The starting design was a 125-residue nanobody, modelled against a largely helical, acidic face of a bacterial acyl carrier protein.

Target sequence: MESIIRDRIEETFLNELPVESLRQLAIDLNEEGIGKDTILKEFHEFDAFLIKEWRDIEVDILEDVIDMMTGYYVGRNLELK

Starting nanobody: DVQLVESGGGLVQAGGSLRLSCAASGFTISKHTMYWGRQAPGKGREWVSGISSRGGTTAYASSVKGRFTISRDNAKNTLYLQMNNLKPEDTALYYCAKRLEGPGRGYYSEDDMYWGQGTQVTVSS

The two are predicted to dock like this:
Amino acid sequence: MESIIRDRIEETFLNELPVESLRQLAIDLNEEGIGKDTILKEFHEFDAFLIKEWRDIEVDILEDVIDMMTGYYVGRNLELK
Amino acid sequence: DVQLVESGGGLVQAGGSLRLSCAASGFTISKHTMYWGRQAPGKGREWVSGISSRGGTTAYASSVKGRFTISRDNAKNTLYLQMNNLKPEDTALYYCAKRLEGPGRGYYSEDDMYWGQGTQVTVSS
Repeated sequence: MESIIRDRIEETFLNELPVESLRQLAIDLNEEGIGKDTILKEFHEFDAFLIKEWRDIEVDILEDVIDMMTGYYVGRNLELK
Repeated sequence: DVQLVESGGGLVQAGGSLRLSCAASGFTISKHTMYWGRQAPGKGREWVSGISSRGGTTAYASSVKGRFTISRDNAKNTLYLQMNNLKPEDTALYYCAKRLEGPGRGYYSEDDMYWGQGTQVTVSS
């Protein structure tokens, strides 16, 4: 489960619009039955991995989507269950 | 001009504590993931810890996890490293770092980092 989610996150960074692709991934995972809190946990764990790998550009992208999931991105917030 | 100035190092006995500071100028740390690294005598530079721009995510090298705490005060433009239960193997020159802006940002490498001058930590047994 976790490695599959990590692979899907990595794929979003290959897109021209990685913020939008990652936002859509959060929606897709939730529709697949993964709860909001679990998605947040996986995203936070991947964020720590990115920091350890010196991938701070991708940290910024991932944290934008985390803000959307937690109500801190005015105009783009997600409603996940 | 970008500057990172580390302070708070010194000589401490094993089991002791120190708090390092990194005063930033020429940019605002609030927009950057910030890092601590260290270099022991005769060794290469080692990643120690990192903290995301908002401070919500931290990461640590396994050798320091549970003993060191990275934090930031964006209002003071300052990065911190609280070091507890220090061991002789923690002896090193400690640096803070941020990613350079400009050409070459498309690749992830520690060589694309701006490093401070460092502050010496010496832990005696």

Residues are numbered sequentially along each chain, not by an antibody scheme. The binder's Tyr35, Trp47, Glu110, Met113 and Trp115 gathered around the target's Trp54, while its Thr33, Tyr35, Trp47, Thr57 and Ala59 covered the target's Ile51. Binder Tyr35 and Arg99 made polar contacts with target Asp56, and the CDR2 loop faced target Asp47, Glu63, Asp64 and Asp67. All structures and binding effects described here came from computation, not measurement.

In round 1, Arg54Tyr was predicted to be severely detrimental to binding. This CDR2 arginine had formed salt bridges with the target's Asp64 and Asp67 and rested against Glu63. The variant could not be placed reliably, but losing a positive charge beside so many carboxylates was a plausible cause. The starting sequence remained the working design.

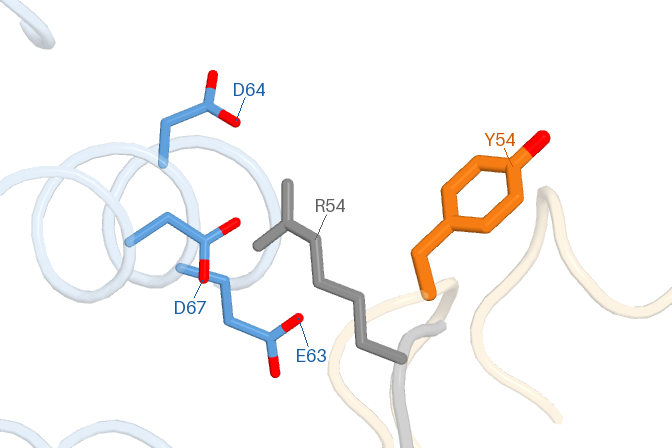
Arg54Tyr beside target Glu63, Asp64 and Asp67, with the old side chain gray, the new one orange and target residues blue. Only one of the repeated predictions is pictured each time, with dashes for its possible hydrogen bonds; the text goes by what most predictions agree on, which may be fewer bonds.

Round 2's variant, Ser52Arg, was annotated as sharply lowering predicted affinity and was dropped. Ser52, in the binder's CDR2, had hydrogen-bonded to target Glu63. Arginine might seem suited to an acidic surface, yet no dependable binding mode emerged, suggesting too little room for a long side chain.

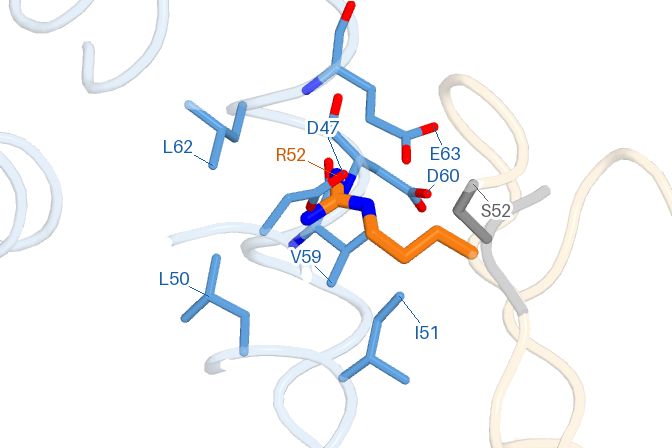
Ser52Arg, laid onto the earlier design's pose, among target Asp47, Leu50, Ile51, Val59, Asp60, Leu62 and Glu63.

Ser53Gly/Arg99Ser, in round 3, was expected to bind far more weakly than the working design. Binder Ser53 had only grazed target Asp60 and Glu63, whereas Arg99, in CDR3, had paired with target Asp56, leaned on Ile57 and hydrogen-bonded to the Trp54 backbone. Losing the arginine looked more serious, although a double mutant with an uncertain pose could not settle the matter.

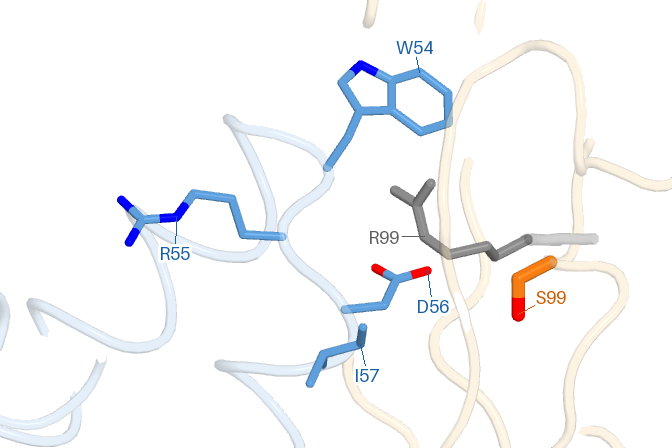
Arg99Ser with target Trp54, Arg55, Asp56 and Ile57.

In round 4, Ser53Gly alone performed about on par with the working design in the predictions, and was not adopted. Glycine made no lasting target contact, and binder Ala59 slipped off target Ala48, at little apparent cost. This pointed to Arg99Ser as the main liability in the previous round.

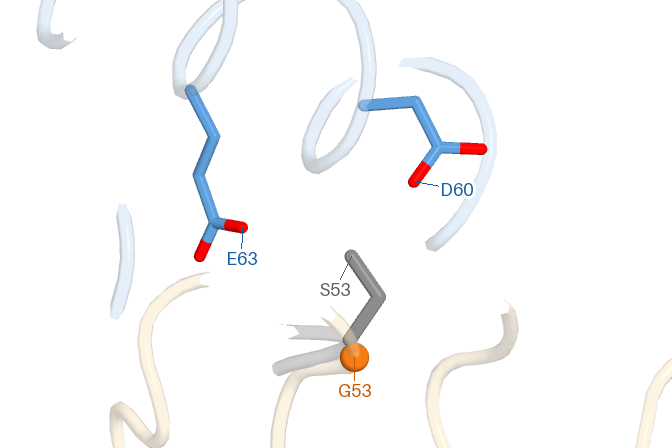
Ser53Gly near target Asp60 and Glu63.

With Thr57Ile in round 5, computed binding came out weaker. This CDR2 threonine had lain against target Asp47, Ala48 and Ile51 while hydrogen-bonding to Asp47. Isoleucine keeps the branched shape but adds bulk and lacks the hydroxyl. Either difference may have mattered, since the variant's placement was too doubtful to interpret.

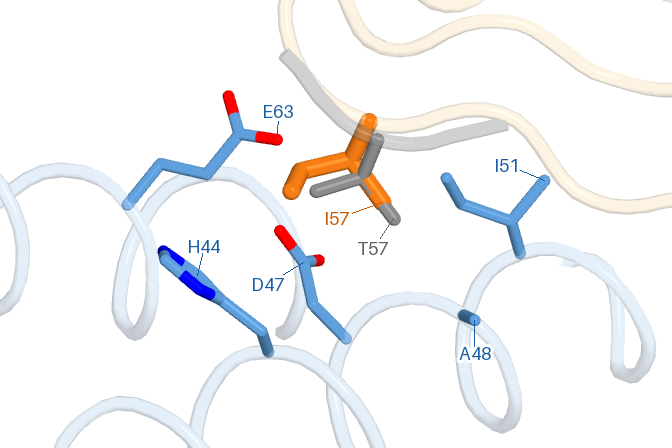
Thr57Ile among target His44, Asp47, Ala48, Ile51 and Glu63.

When Ser52Tyr was applied in round 6, the hold on the target was predicted to weaken greatly. No trustworthy complex showed what replaced the serine's hydrogen bond to target Glu63. Tyrosine also has a hydroxyl, but at the far end of a ring, so size again seemed the likely problem.

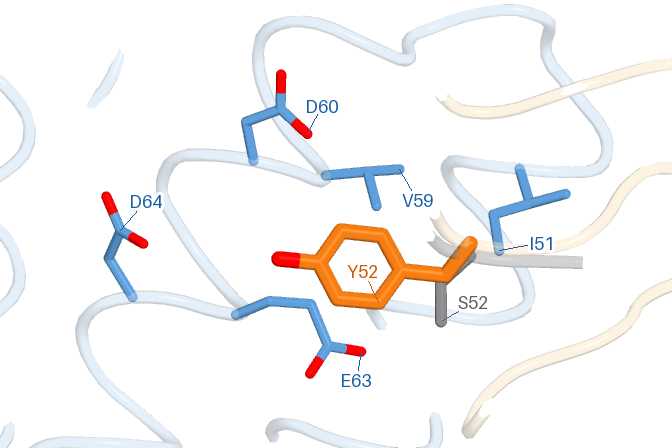
Ser52Tyr with target Ile51, Val59, Asp60, Glu63 and Asp64.

For modelled binding, round 7's Gly55Leu was beneficial. The CDR2 glycine had made no consistent contact, whereas leucine settled against target Glu63 and Ile66, and its backbone hydrogen-bonded to Glu63. An aliphatic side chain probably suited the nonpolar patch that Ile66 offered among the acids. Leu55 entered the working design.

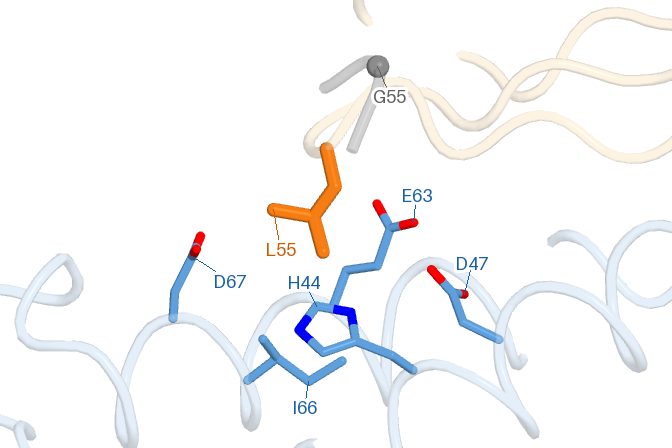
Gly55Leu among target His44, Asp47, Glu63, Ile66 and Asp67.

In round 8, Arg54Gly/Leu55Asn was computed to be strongly affinity-lowering and was discarded. It removed the charge that had paired with target Asp64 and Asp67, and made the side chain facing Ile66 polar. Both changes could have hurt, but their effects were not separated, and the variant found no convincing position on the target.

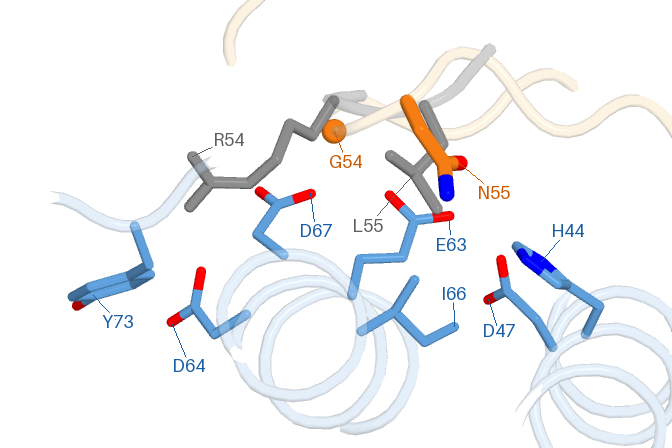
Arg54Gly/Leu55Asn with nearby target residues, including Glu63, Asp64, Ile66 and Asp67.

Round 9's Arg54Lys/Tyr107Arg was expected to bind more tightly than the working design, and both mutations were carried forward. Binder Lys54 kept the salt bridge to target Asp64 and the backbone hydrogen bond to Glu63, and it lay against Glu63, though the link to Asp67 disappeared. Position 107, in CDR3, had no stable target contact before or after. The contacts did not clearly explain the gain.

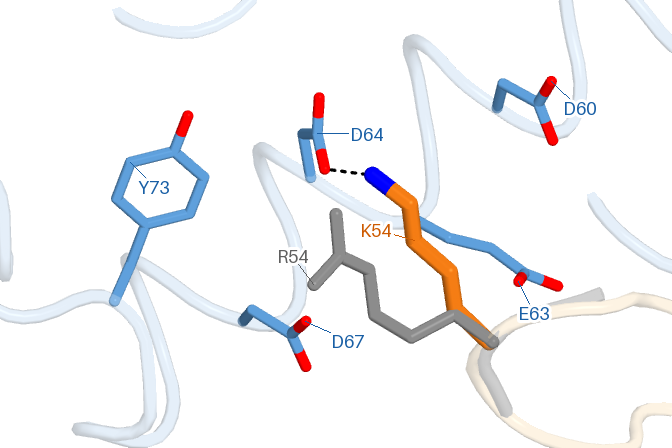
Arg54Lys beside target Asp60, Glu63, Asp64, Asp67 and Tyr73.

The reversion Arg107Tyr, in round 10, was predicted to perform on par with the working design. Neither side chain engaged the target steadily, and Arg107 stayed. Because undoing this mutation changed little, the preceding gain most likely belonged to Lys54.

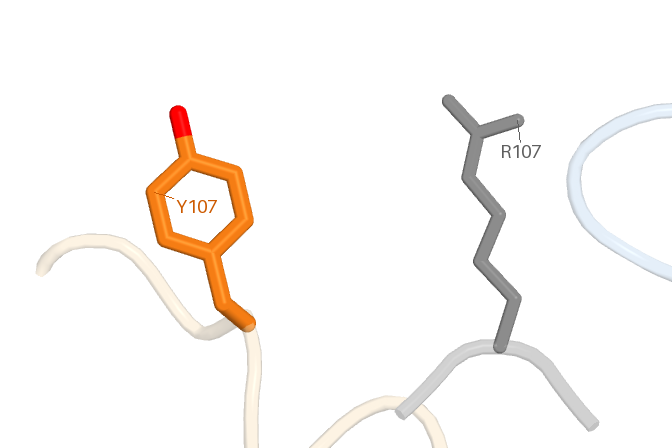
Arg107Tyr, with the old binder laid onto the new pose and no target residue near enough to draw.

With Thr33Val in round 11, predicted binding came out weaker. This CDR1 position still touched target Asp56 and now also reached Val59, but binder Arg99 lost its packing against target Ile57. Valine is close to threonine in size, so the hydroxyl was probably a better match for the polar surroundings of Asp56.

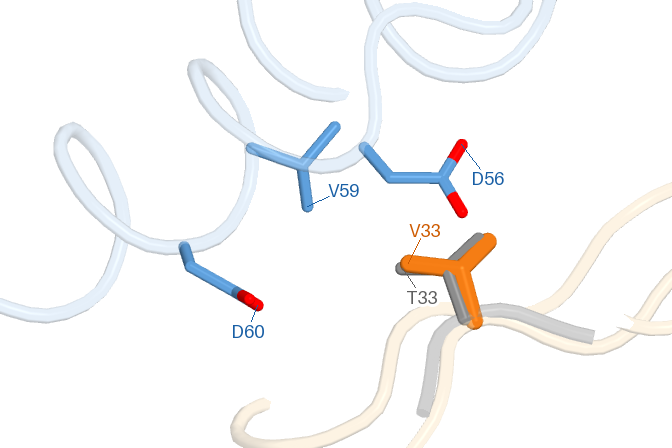
Thr33Val near target Asp56, Val59 and Asp60.

When round 12 applied Ser53Gly/Arg99Ile, the modelled interaction weakened greatly. Binder Ser53 by now hydrogen-bonded to target Asp60, and glycine gave that up. Ile99 still touched target Asp56 but lacked the salt bridge, the bond to the Trp54 backbone and the Ile57 contact. Binder Thr33, Trp47 and Tyr108 also lost their packing against target Asp56, Ile51 and Arg55, respectively. New contacts from binder Ser52 to target Ile51 and from Arg107 to target Glu53 did not compensate.

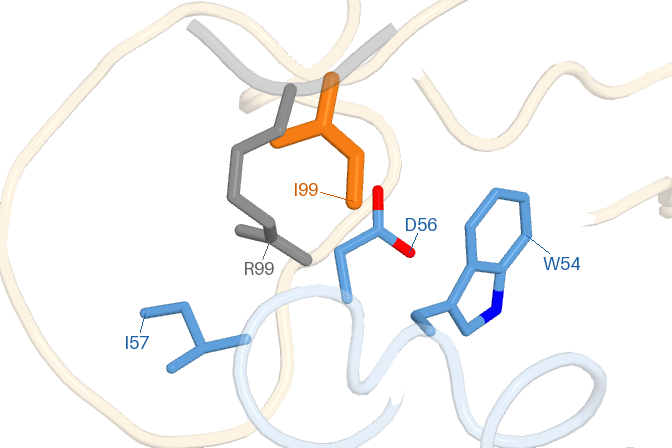
Arg99Ile in the double mutant, with target Trp54, Asp56 and Ile57.

Arg99Ile alone, in round 13, was detrimental to predicted binding, though less severely. The same contacts vanished at binder positions 99, 33, 47 and 108, while Ser52 again met target Ile51 and binder Arg105 bonded to the backbone of target Phe13 and Asn15. Arginine's charge and hydrogen bonding thus appeared to anchor this region. The milder loss also suggested that Ser53 had become useful once it reached target Asp60.

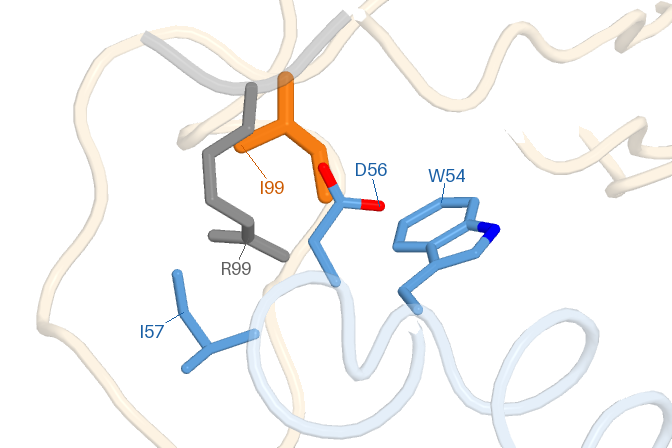
Arg99Ile alone, with target Trp54, Asp56 and Ile57.

In round 14, the prediction marked Tyr108Gln as affinity-enhancing. The CDR3 tyrosine had touched and hydrogen-bonded to target Arg55 and Glu58. Glutamine instead lay against Arg55 and Ile57 and bonded to the backbone of Asp56 and Ile57. Its slim, flexible side chain probably let the amide reach main-chain groups where the target's loop entered a helix. Gln108 joined the working design.

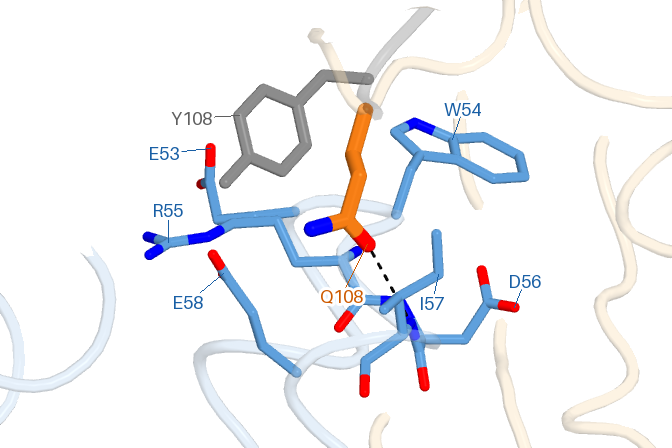
Tyr108Gln alongside the target stretch from Glu53 to Glu58.

Gln108Phe, in round 15, was expected to bind more weakly than this new working design. Phenylalanine merely brushed target Glu53, giving up glutamine's contacts with Arg55, Asp56 and Ile57. Unlike glutamine or tyrosine, it has no polar side-chain group, which likely accounted for the loss.

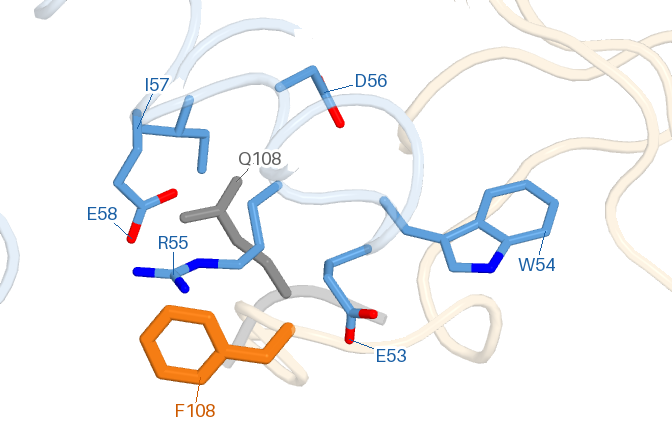
Gln108Phe alongside target residues Glu53 to Glu58.

Round 16's Thr57His/Glu110Arg performed far worse than the working design in the calculations, with no reliable bound arrangement. Binder Thr57 had hydrogen-bonded to target Asp47 and Glu63 while fitting against Ala48 and Ile51, and Glu110, in CDR3, had flanked target Trp54. Crowding by histidine, the charge reversal or both could have been responsible.

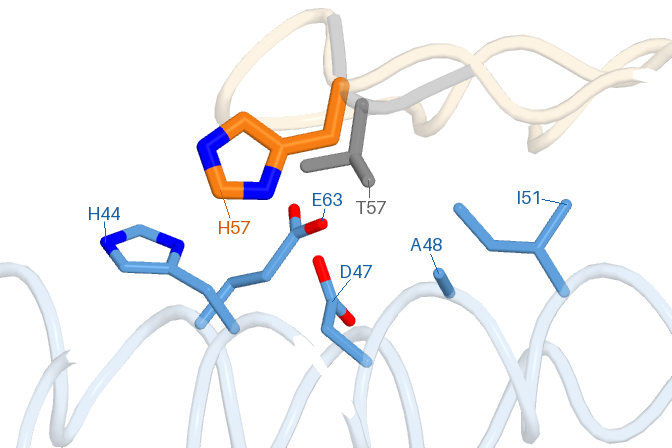
Thr57His among target His44, Asp47, Ala48, Ile51 and Glu63.

With Ser52Tyr, tried again in round 17, computed binding came out much weaker. The serine still hydrogen-bonded to target Glu63 in the working design, and the tyrosine variant again could not be positioned with confidence. Gains elsewhere had apparently made no room for a ring here.

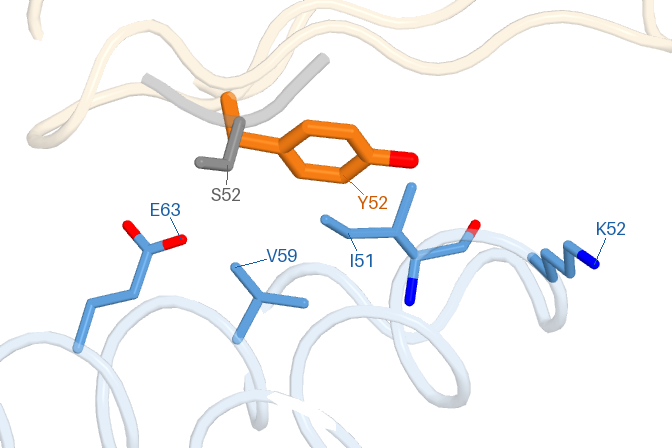
Ser52Tyr with target Ile51, Lys52, Val59 and Glu63.

When Gln108Leu was applied in round 18, binding was predicted to weaken sharply. Leucine is roughly glutamine's size, but its side chain could not hydrogen-bond to the backbone of target Asp56 and Ile57, and it kept no persistent contact. This supported the view that the position needed a polar tip.

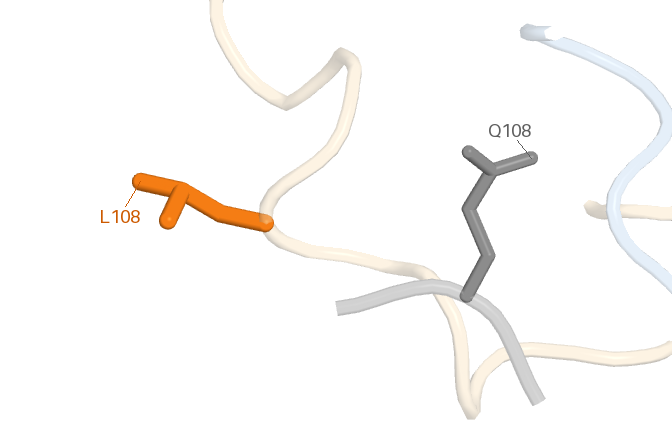
Gln108Leu, with the old binder laid onto the new pose and no target residue within drawing range.

In round 19, Thr33Ile was highly detrimental to modelled binding. Like valine, isoleucine added contact with target Val59 to that with Asp56, while binder Arg99 parted from target Ile57. Binder Lys54 also lost its backbone hydrogen bond to target Glu63. Extra bulk seemingly compounded the missing hydroxyl and disturbed other parts of the interface.

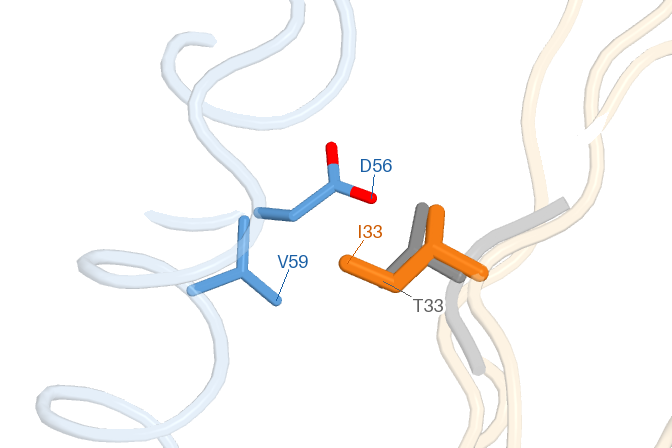
Thr33Ile near target Asp56 and Val59.

The best design overall was the one reached in round 14, carrying Arg54Lys/Gly55Leu/Tyr107Arg/Tyr108Gln. It was predicted to bind far better than the starting nanobody, with a confidently modelled interface.

Final sequence: DVQLVESGGGLVQAGGSLRLSCAASGFTISKHTMYWGRQAPGKGREWVSGISSKLGTTAYASSVKGRFTISRDNAKNTLYLQMNNLKPEDTALYYCAKRLEGPGRGRQSEDDMYWGQGTQVTVSS

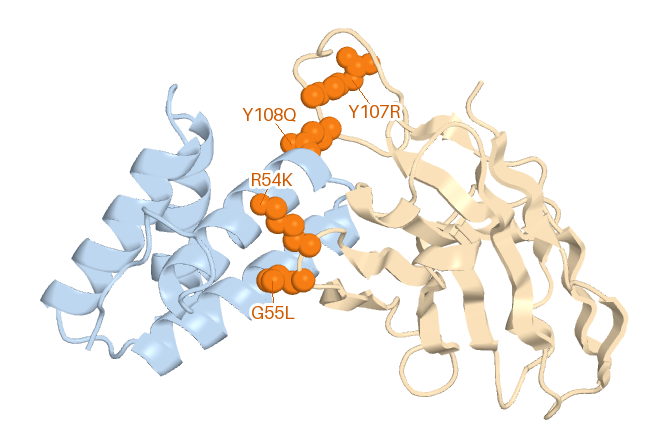
The final complex, with the target pale blue, the binder pale orange and side chains that differ from the start as orange spheres.

Taken together, the predictions favored a binder that covered the target's Ile51 and Trp54 and met the surrounding acids with well-fitted polar groups. Binder Tyr35, Trp47, Ala59, Glu110, Met113 and Trp115 supplied much of that cover, though none was tested alone. In CDR3, the preferred residues were arginine at 99, paired with target Asp56, and glutamine at 108, bonded to the nearby target backbone. Position 107 accepted arginine or tyrosine. In CDR2, the predictions favored a positive charge at 54, preferably lysine, facing target Asp64, and leucine at 55 against target Ile66. Small hydroxyl-bearing side chains suited binder positions 33, 52 and 57, and probably 53.

The changes to avoid were bulky residues at binder position 52, nonpolar replacements at 33, 57 or 108, and loss of the positive charge at 54 or 99. Added positive charge was not enough by itself, even against so acidic a target, and the predicted gains came where a side chain's size and chemistry both appeared to fit its site.